Nanobody mutations against a helical site on a TlpA family reductase

The site on the target, a TlpA family protein disulfide reductase from Carboxylicivirga, poses a problem of mixed chemistry. Its helices set leucine, valine and proline beside acidic and polar side chains. A binder has to cover nonpolar surface while repaying any polar group that it strips of water. All structures and changes in binding here come from computation, with none measured.

Target sequence: MLAQEVENITISQLKERVAAGADTLYVINFWATWCHPCVEELPIFESDEVQQLGSNLKVLLVSLDFKSQKEKQLLPFLSKRQIKPEVVLLDERNPNEWIDKIDATWSGAIPATVVYHQKKKAFHEGEMDVPSLLELISNVQ

Starting nanobody (VHH) sequence: EVQLVESGGGLVQAGESLRLSCAASGSISKIVYMGWYRQPPGKQREGVAAIYLNGIINYAESVKGRFAISKANAKNTVYLQMNSLRPEDTAVYYCKVVSKKGEYWGQGTQVTVSS

Backbone model:
Amino acid sequence: MLAQEVENITISQLKERVAAGADTLYVINFWATWCHPCVEELPIFESDEVQQLGSNLKVLLVSLDFKSQKEKQLLPFLSKRQIKPEVVLLDERNPNEWIDKIDATWSGAIPATVVYHQKKKAFHEGEMDVPSLLELISNVQ
Amino acid sequence: EVQLVESGGGLVQAGESLRLSCAASGSISKIVYMGWYRQPPGKQREGVAAIYLNGIINYAESVKGRFAISKANAKNTVYLQMNSLRPEDTAVYYCKVVSKKGEYWGQGTQVTVSS
Repeated sequence: MLAQEVENITISQLKERVAAGADTLYVINFWATWCHPCVEELPIFESDEVQQLGSNLKVLLVSLDFKSQKEKQLLPFLSKRQIKPEVVLLDERNPNEWIDKIDATWSGAIPATVVYHQKKKAFHEGEMDVPSLLELISNVQ
Repeated sequence: EVQLVESGGGLVQAGESLRLSCAASGSISKIVYMGWYRQPPGKQREGVAAIYLNGIINYAESVKGRFAISKANAKNTVYLQMNSLRPEDTAVYYCKVVSKKGEYWGQGTQVTVSS
């Protein structure tokens, strides 16, 4: 990807991407530029241990920044931090309709991470470190 | 204090085998990752092989089919069997352990493969 292009995505489109992914291990993180603990945890998704999981790994960072702030805040943030994993911007209007589609236990607070592999799912609300992310991943493998 | 002790390095001829071991001592919480890295002369350290909590194993493409990682859970020890060694496998090899309480590196062991 030449530039920091950020696709707008609905939860339905996200789920379609996961369903189409066959053997792909999806690590999906919900975050925003204004969320301190979200930003502090971002490096764990590029850690050597996580990247060593191989070619079937897909990290997807789903931003909850407002669409109106994409150009002025999100894109400059990604460029300045040299964020390498794919970033998409969530295009949803009603949190009460989509939060439960990710996990019924989710309060909607970020950071939050969901992992999918084939038909298994594991979810975590709150900040993580590399060991806790590896444990979350182990629950779907 | 947790210590990682690597052993098994040395000088060998191309085509020969070596077995590295790395024993973790001290009070270690739940281990979620054990792996081997190497640093060839003049190059950056690179991952070689890893074994995860659920038994998943991954290898660098350059060593697939030649190297095998294994572990002995009762001893908190990880092994790297290196077969069909080539001069380009020459490097300092490091083990790494990740537990719930920290990340730990060994001191490194030299592997030299002569043509």

Numbering is sequential along each chain and follows no antibody scheme. Each round mutates the template, meaning the best nanobody so far.

Round 1 is N54S/I56K/N58G, all in CDR2. N54 rests against target S138 and hydrogen bonds to Q141, which I56 only grazes. N58 lies against target Q52 and L53 and bonds to the Q52 backbone. Variant versus template in predicted binding: advantage to the variant. S54 keeps the Q141 bond, K56 and G58 make only slight contact, and framework Y37 gains a hydrogen bond to target E49, while binder V98 loses its packing there. Smaller side chains may let the binder settle differently, but no single mutation can take the credit. All three enter the template.

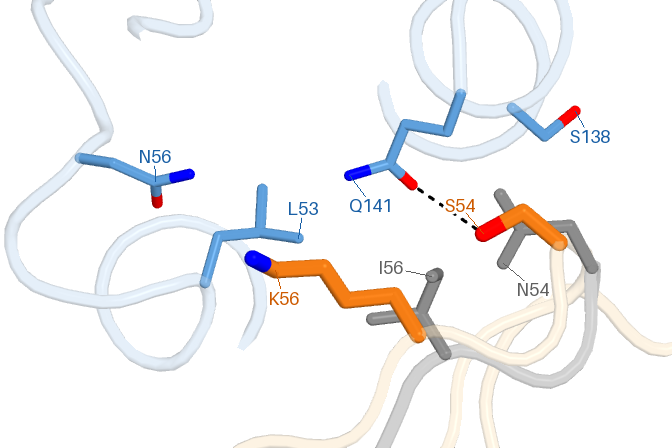
N54S and I56K near target L53, S138 and Q141, with old side chains gray, new ones orange and target residues blue. Each close-up shows one of several predicted models, with close polar atoms joined by dashes; the description keeps to bonds found in a majority of the models.

Round 2 is L53H/G58T/K100Y. In CDR2, L53 contacts target S138 and G58 skims target Q52, while K100 in CDR3 forms a salt bridge with target E135. Relative to the template, these mutations are predicted to make the nanobody a much poorer binder. No reliable pose emerges. Tyrosine cannot replace the charge of lysine, which is one plausible cost.

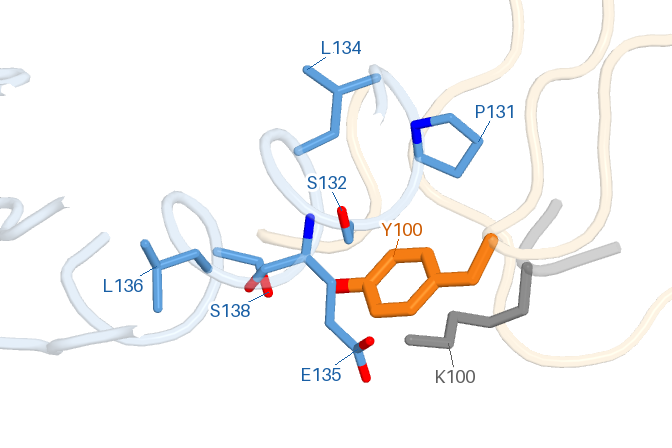
K100Y laid onto the template's pose, near target P131, L134 and E135.

Round 3 is S99A/K101R, in CDR3. S99 brushes target P131, and K101 has no steady partner on the target. Annotation for S99A/K101R: probably a better binder, by prediction. A99 still brushes P131 and R101 still lacks a partner, so the contacts do not explain the gain. Both mutations are carried forward.

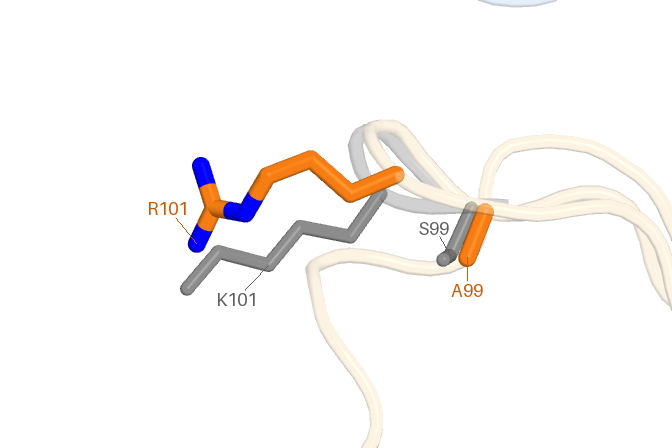
S99A and K101R, with no target residue near enough to draw.

Round 4 is Y52M/K100F. Y52 in CDR2 hydrogen bonds to the backbone of target E49 and L53 and nestles against target Q52, L53 and L134. K100 pairs with target E135. Binding is computed for this variant, and the result is a large loss relative to the template. The binder cannot be placed with confidence. Both replacements remove polar groups that had partners, and either could be responsible.

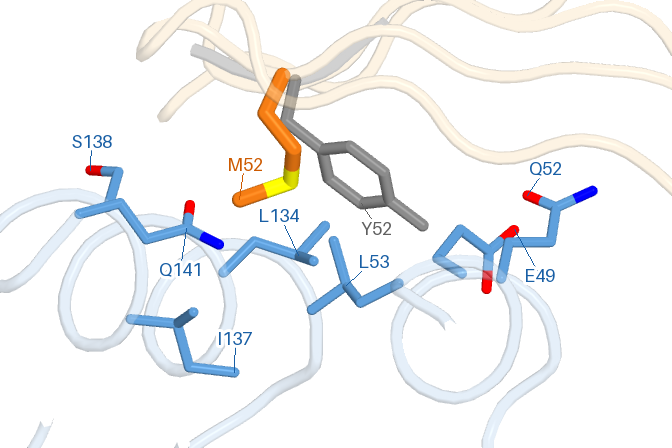
Y52M among target E49, Q52, L53 and L134.

Round 5 is Y33F/A50V/Y52F. Y33 in CDR1 lies against target E49 and hydrogen bonds to Q52, which A50 in CDR2 just reaches. Y52 bonds to the target backbone. With this variant, binding is expected to decrease sharply relative to the template. The pose is uncertain. Phenylalanine keeps each ring but drops its hydroxyl, so lost hydrogen bonds are a likely cost, though crowding by valine could contribute.

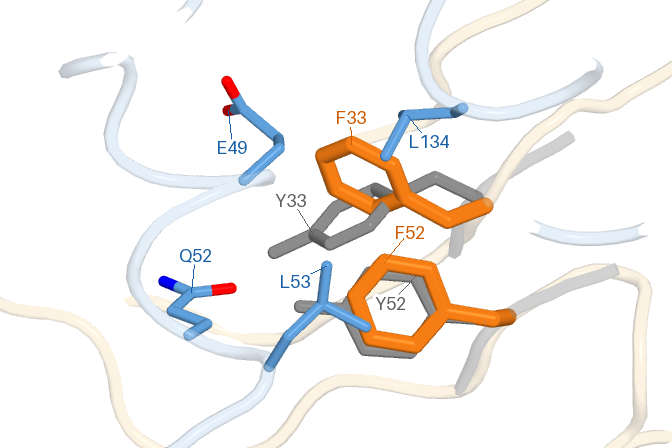
Y52F and Y33F laid onto the template's pose, beside target E49, Q52, L53 and L134.

Round 6 is Y33K/L53Q. Y33 engages target E49 and Q52, and binder L53 sits against target S138. The predicted binding outcome, with the template as the point of comparison, is a large loss. No dependable contacts can be assigned. Lysine might seem suited to an acidic neighbor, but its flexible chain probably cannot stand in for a flat ring. The share due to L53Q is unknown.

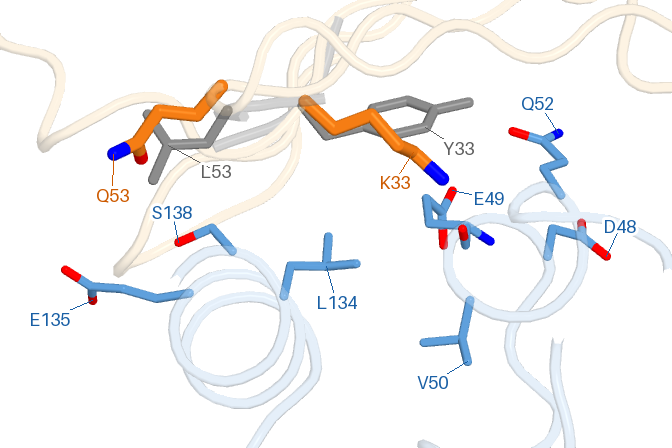
Y33K and L53Q superposed on the template's pose, near target E49, Q52 and S138.

Round 7 is Y52S/K100R/E103K. Y52 reaches the target backbone, K100 pairs with target E135, and E103 in CDR3 lightly touches target V130 and P131. Variant versus template in modelled binding: a wide advantage to the template. The variant has no trustworthy pose. Serine is probably too short to do the work of tyrosine, and extra positive charge does not rescue this combination.

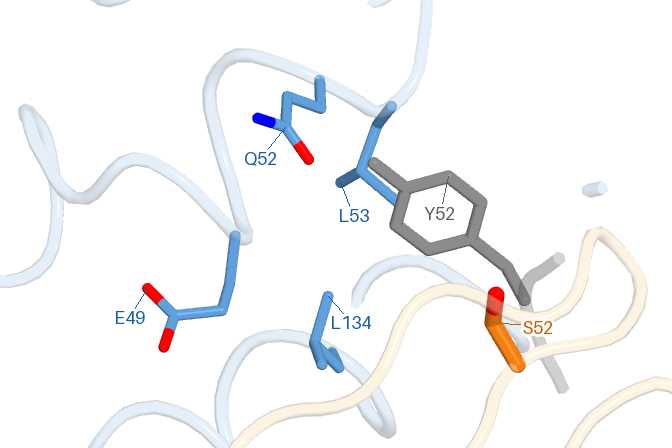
Y52S with target E49, Q52, L53 and L134.

Round 8 is Y52E/K96L. Y52 lies against target L53 and L134, while K96 in CDR3 packs against target E49 and forms a salt bridge with it. Relative to the template, the pair makes a far poorer predicted binder. Its placement is unresolved. Adding an acid near E49 while removing a neutralizing lysine plausibly turns attraction into repulsion.

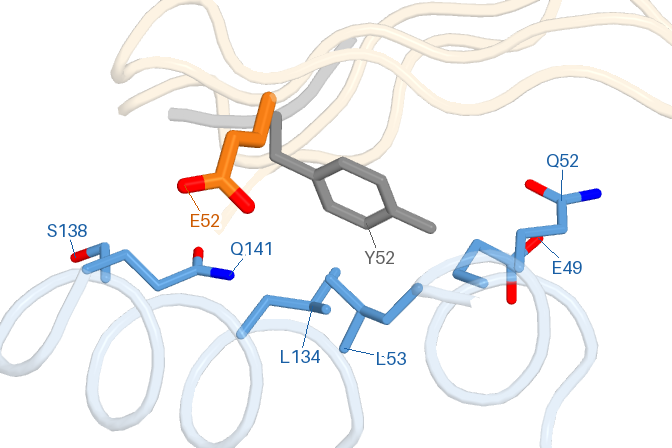
Y52E laid onto the template's pose, near target E49, Q52, L53 and L134.

Round 9 is Y33R/Y52M/L53F. The two tyrosines supply packing and hydrogen bonds around target E49 and Q52, and binder L53 meets target S138. Annotation for the modelled variant: probably a much worse binder. There is no firm pose to inspect. Losing both rings and their hydroxyls is a reasonable explanation, although the bulk of F53 may also matter.

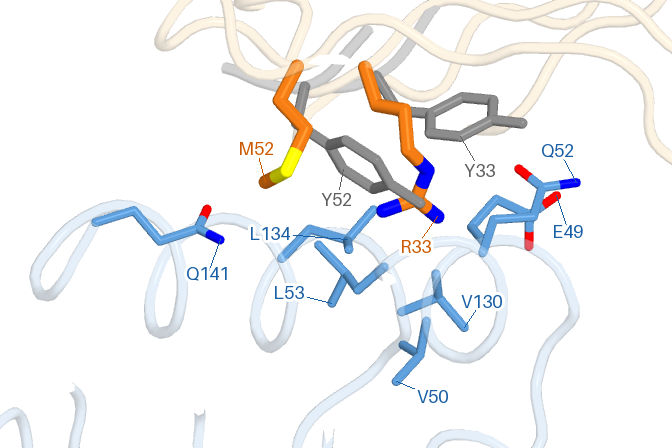
Y52M and Y33R superposed on the template's pose, with target E49, Q52, L53 and L134.

Round 10 is L53F/S54T. Both binder residues contact target S138, and S54 also hydrogen bonds to Q141. Binding is modelled for the pair, and the result is a heavy loss relative to the template. The new contacts cannot be established. Both side chains grow, which may be awkward for this part of CDR2, but their effects are not separated.

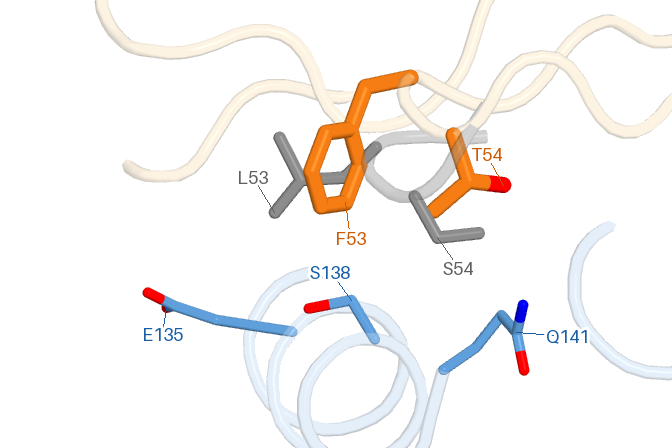
S54T and L53F beside target E135, S138 and Q141.

Round 11 is G58D alone. The glycine makes only glancing contact with target Q52. With aspartate in place, binding is expected to fall steeply relative to the template. D58 scarcely reaches target Q52 and L53, yet binder Y37 loses its hydrogen bond to target E49, and Y52 loses its bond to the backbone of target L53. The added bulk or negative charge seems to disturb neighboring interactions while offering little in return.

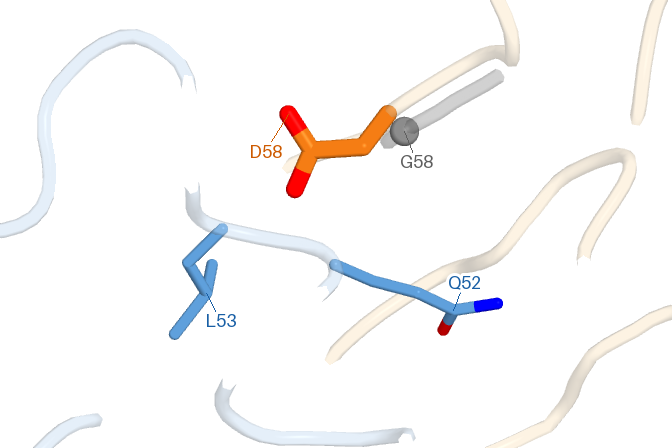
G58D next to target Q52 and L53.

Round 12 is V32F, in CDR1. The valine rests on target P131 and L134. The computed binding outcome, compared with the template, is a large gain. F32 lies against target L134 and E135. Binder Y33 and A50 now pack against target Q52, and V98 against target V130. In exchange, binder K30 loses its salt bridge to E135, Y37 its bond to Q52, and L53 its contact with S138. The broad ring probably covers the helix better and tightens the surrounding fit enough to outweigh those losses. V32F joins the template.

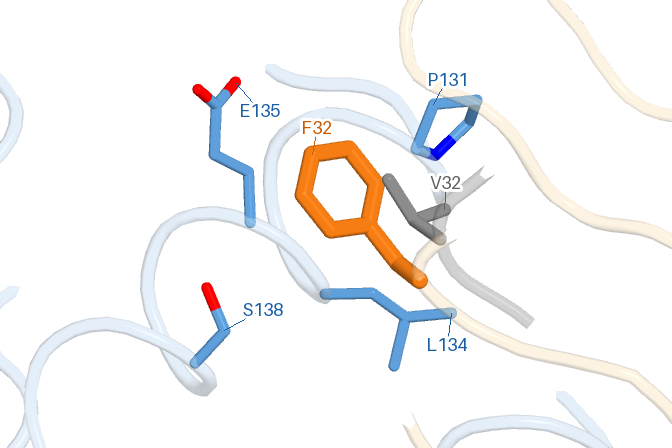
V32F with target P131, L134, E135 and S138.

Round 13 is K96N. The lysine runs alongside target E49 and forms a salt bridge with it. K96N versus the template in predicted binding: a strong advantage to the template. N96 hardly reaches E49, and binder Y37 also loses its hydrogen bond to that glutamate. This isolated change suggests that E49 needs a partner with both reach and positive charge.

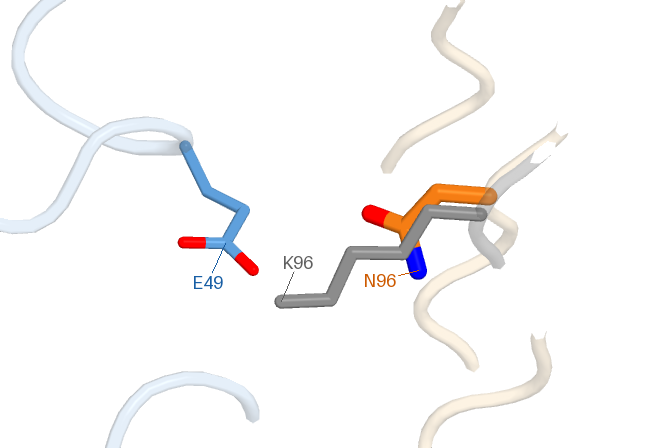
K96N beside target E49.

Round 14 is F32R/E103R. F32 covers target L134 and E135, while E103 contacts target V130 and P131 and sits near the like charge of E49. Relative to the template, the arginines are predicted to make a much weaker binder. No convincing pose is found. The charges look complementary, but lost nonpolar packing or crowding may cost more than they return.

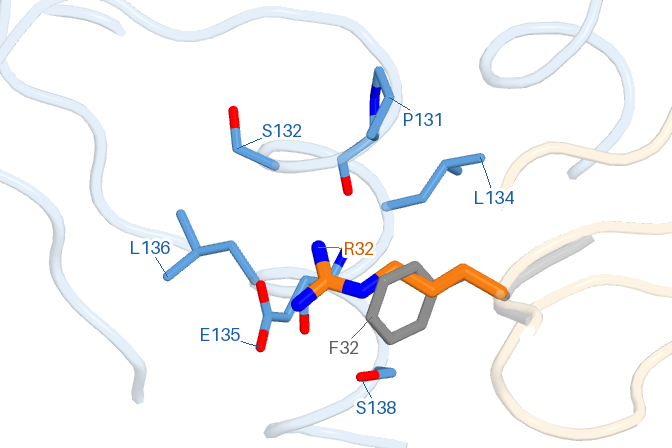
F32R laid onto the template's pose, near target P131, L134, E135 and S138.

Round 15 is F32L/Y52F. F32 lies on target L134 and E135, and Y52 bonds to the backbone of target E49 and L53. Annotation for F32L/Y52F: probably a worse binder, as computed. L32 contacts target P131, L134 and E135, and binder K30 regains its salt bridge. F52 keeps the packing of tyrosine without its hydrogen bonds. A pose therefore survives without that hydroxyl, though its absence, the smaller residue at 32, or both probably account for the decline.

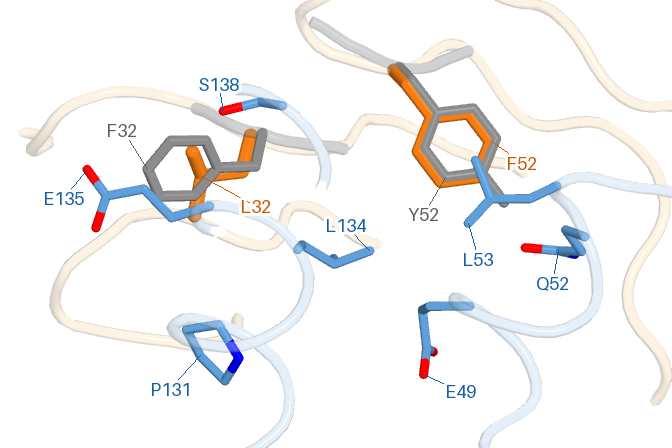
Y52F and F32L among target E49, L53, P131, L134 and E135.

Round 16 is V98I/K100H, in CDR3. V98 sits on target V130, P131 and L134, and K100 pairs with target E135. Binding is predicted for this variant, and the result is a large loss relative to the template. I98 trades target V130 for E49, binder E103 also loses V130, and H100 offers E135 a hydrogen bond in place of the salt bridge. A mostly neutral histidine and displaced packing are both plausible causes.

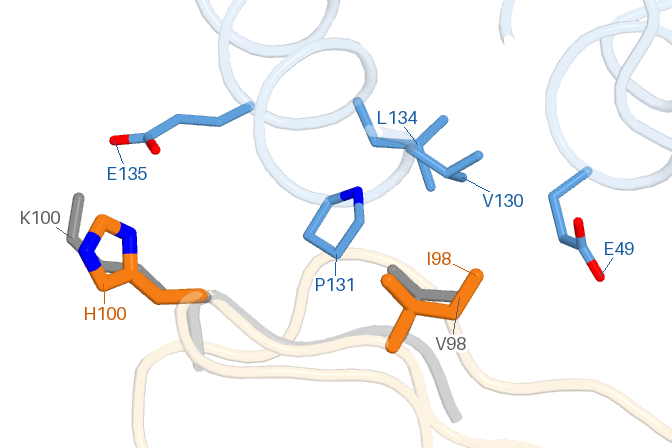
V98I and K100H with target E49, V130, P131, L134 and E135.

Round 17 is S54H/A99L. In the current template, S54 only grazes target Q141, and A99 does the same at target P131. With both mutations, binding is expected to decrease relative to the template. H54 packs against target S138 and Q141 and bonds to the S138 backbone, while L99 remains marginal. However, F32 loses its packing on target L134, and V98 on V130. New contacts at the edge seem to come at the expense of more useful hydrophobic ones.

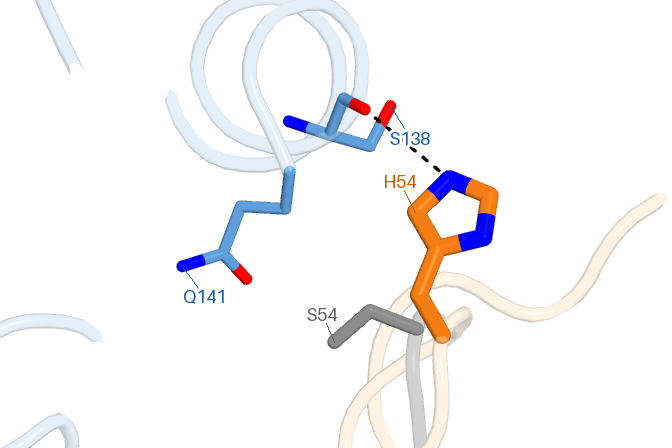
S54H beside target S138 and Q141.

Round 18 is I57L, at a CDR2 position with no persistent target contact. The predicted binding outcome, set against the template, is a wash. L57 finds no steady partner either, which probably explains why this conservative swap matters little. The template keeps I57.

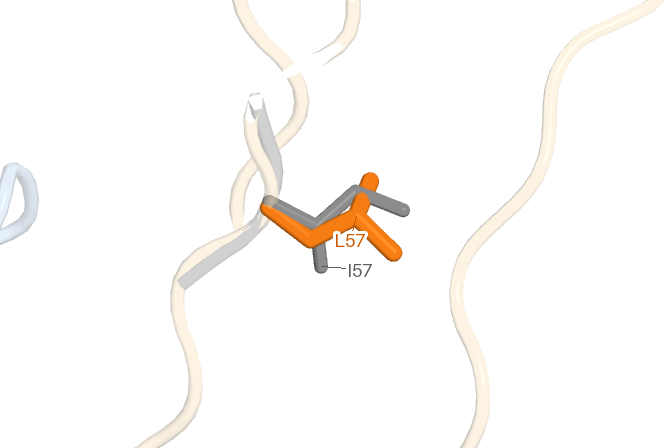
I57L, with no target residue close enough to draw.

The best design overall is the template from round 12, carrying V32F/N54S/I56K/N58G/S99A/K101R. It is predicted to bind far better than the starting nanobody, and its interface is modelled with confidence.

Final sequence: EVQLVESGGGLVQAGESLRLSCAASGSISKIFYMGWYRQPPGKQREGVAAIYLSGKIGYAESVKGRFAISKANAKNTVYLQMNSLRPEDTAVYYCKVVAKRGEYWGQGTQVTVSS

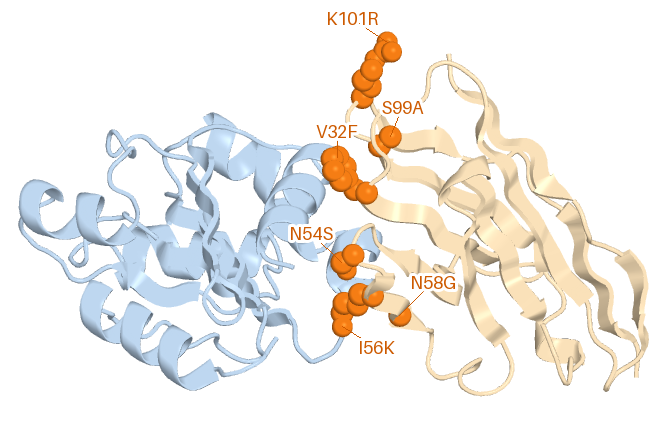
The final complex, with the target pale blue, the binder pale orange and side chains that differ from the start as orange spheres.

The predictions favor a binder that covers the target's nonpolar patch at V130, P131 and L134 and supplies well-placed partners for the polar groups beside it. Binder position 32 does best with a broad hydrophobic ring, as V32F alone shows, with valine at 98 completing the cover. Lysine at 96, paired with target E49, also has the support of a single mutation. Tyrosines at 33 and 52 combine packing with hydrogen bonds, the first to target Q52 and the second to the target backbone, and lysine at 100 pairs with target E135. These three appear worth keeping, although each is changed only alongside other mutations. Framework Y37 contacts target D48 and E49 but is never varied.

The predictions also favor keeping glycine at binder position 58, and, more tentatively, leucine at 53 and serine at 54. They argue against an acid at 58, a short neutral residue at 96, stripping the tyrosine hydroxyls, and gaining edge contacts at the price of hydrophobic packing. Although the site is acidic, added positive charge does not pay in any variant that also gives up an interface ring.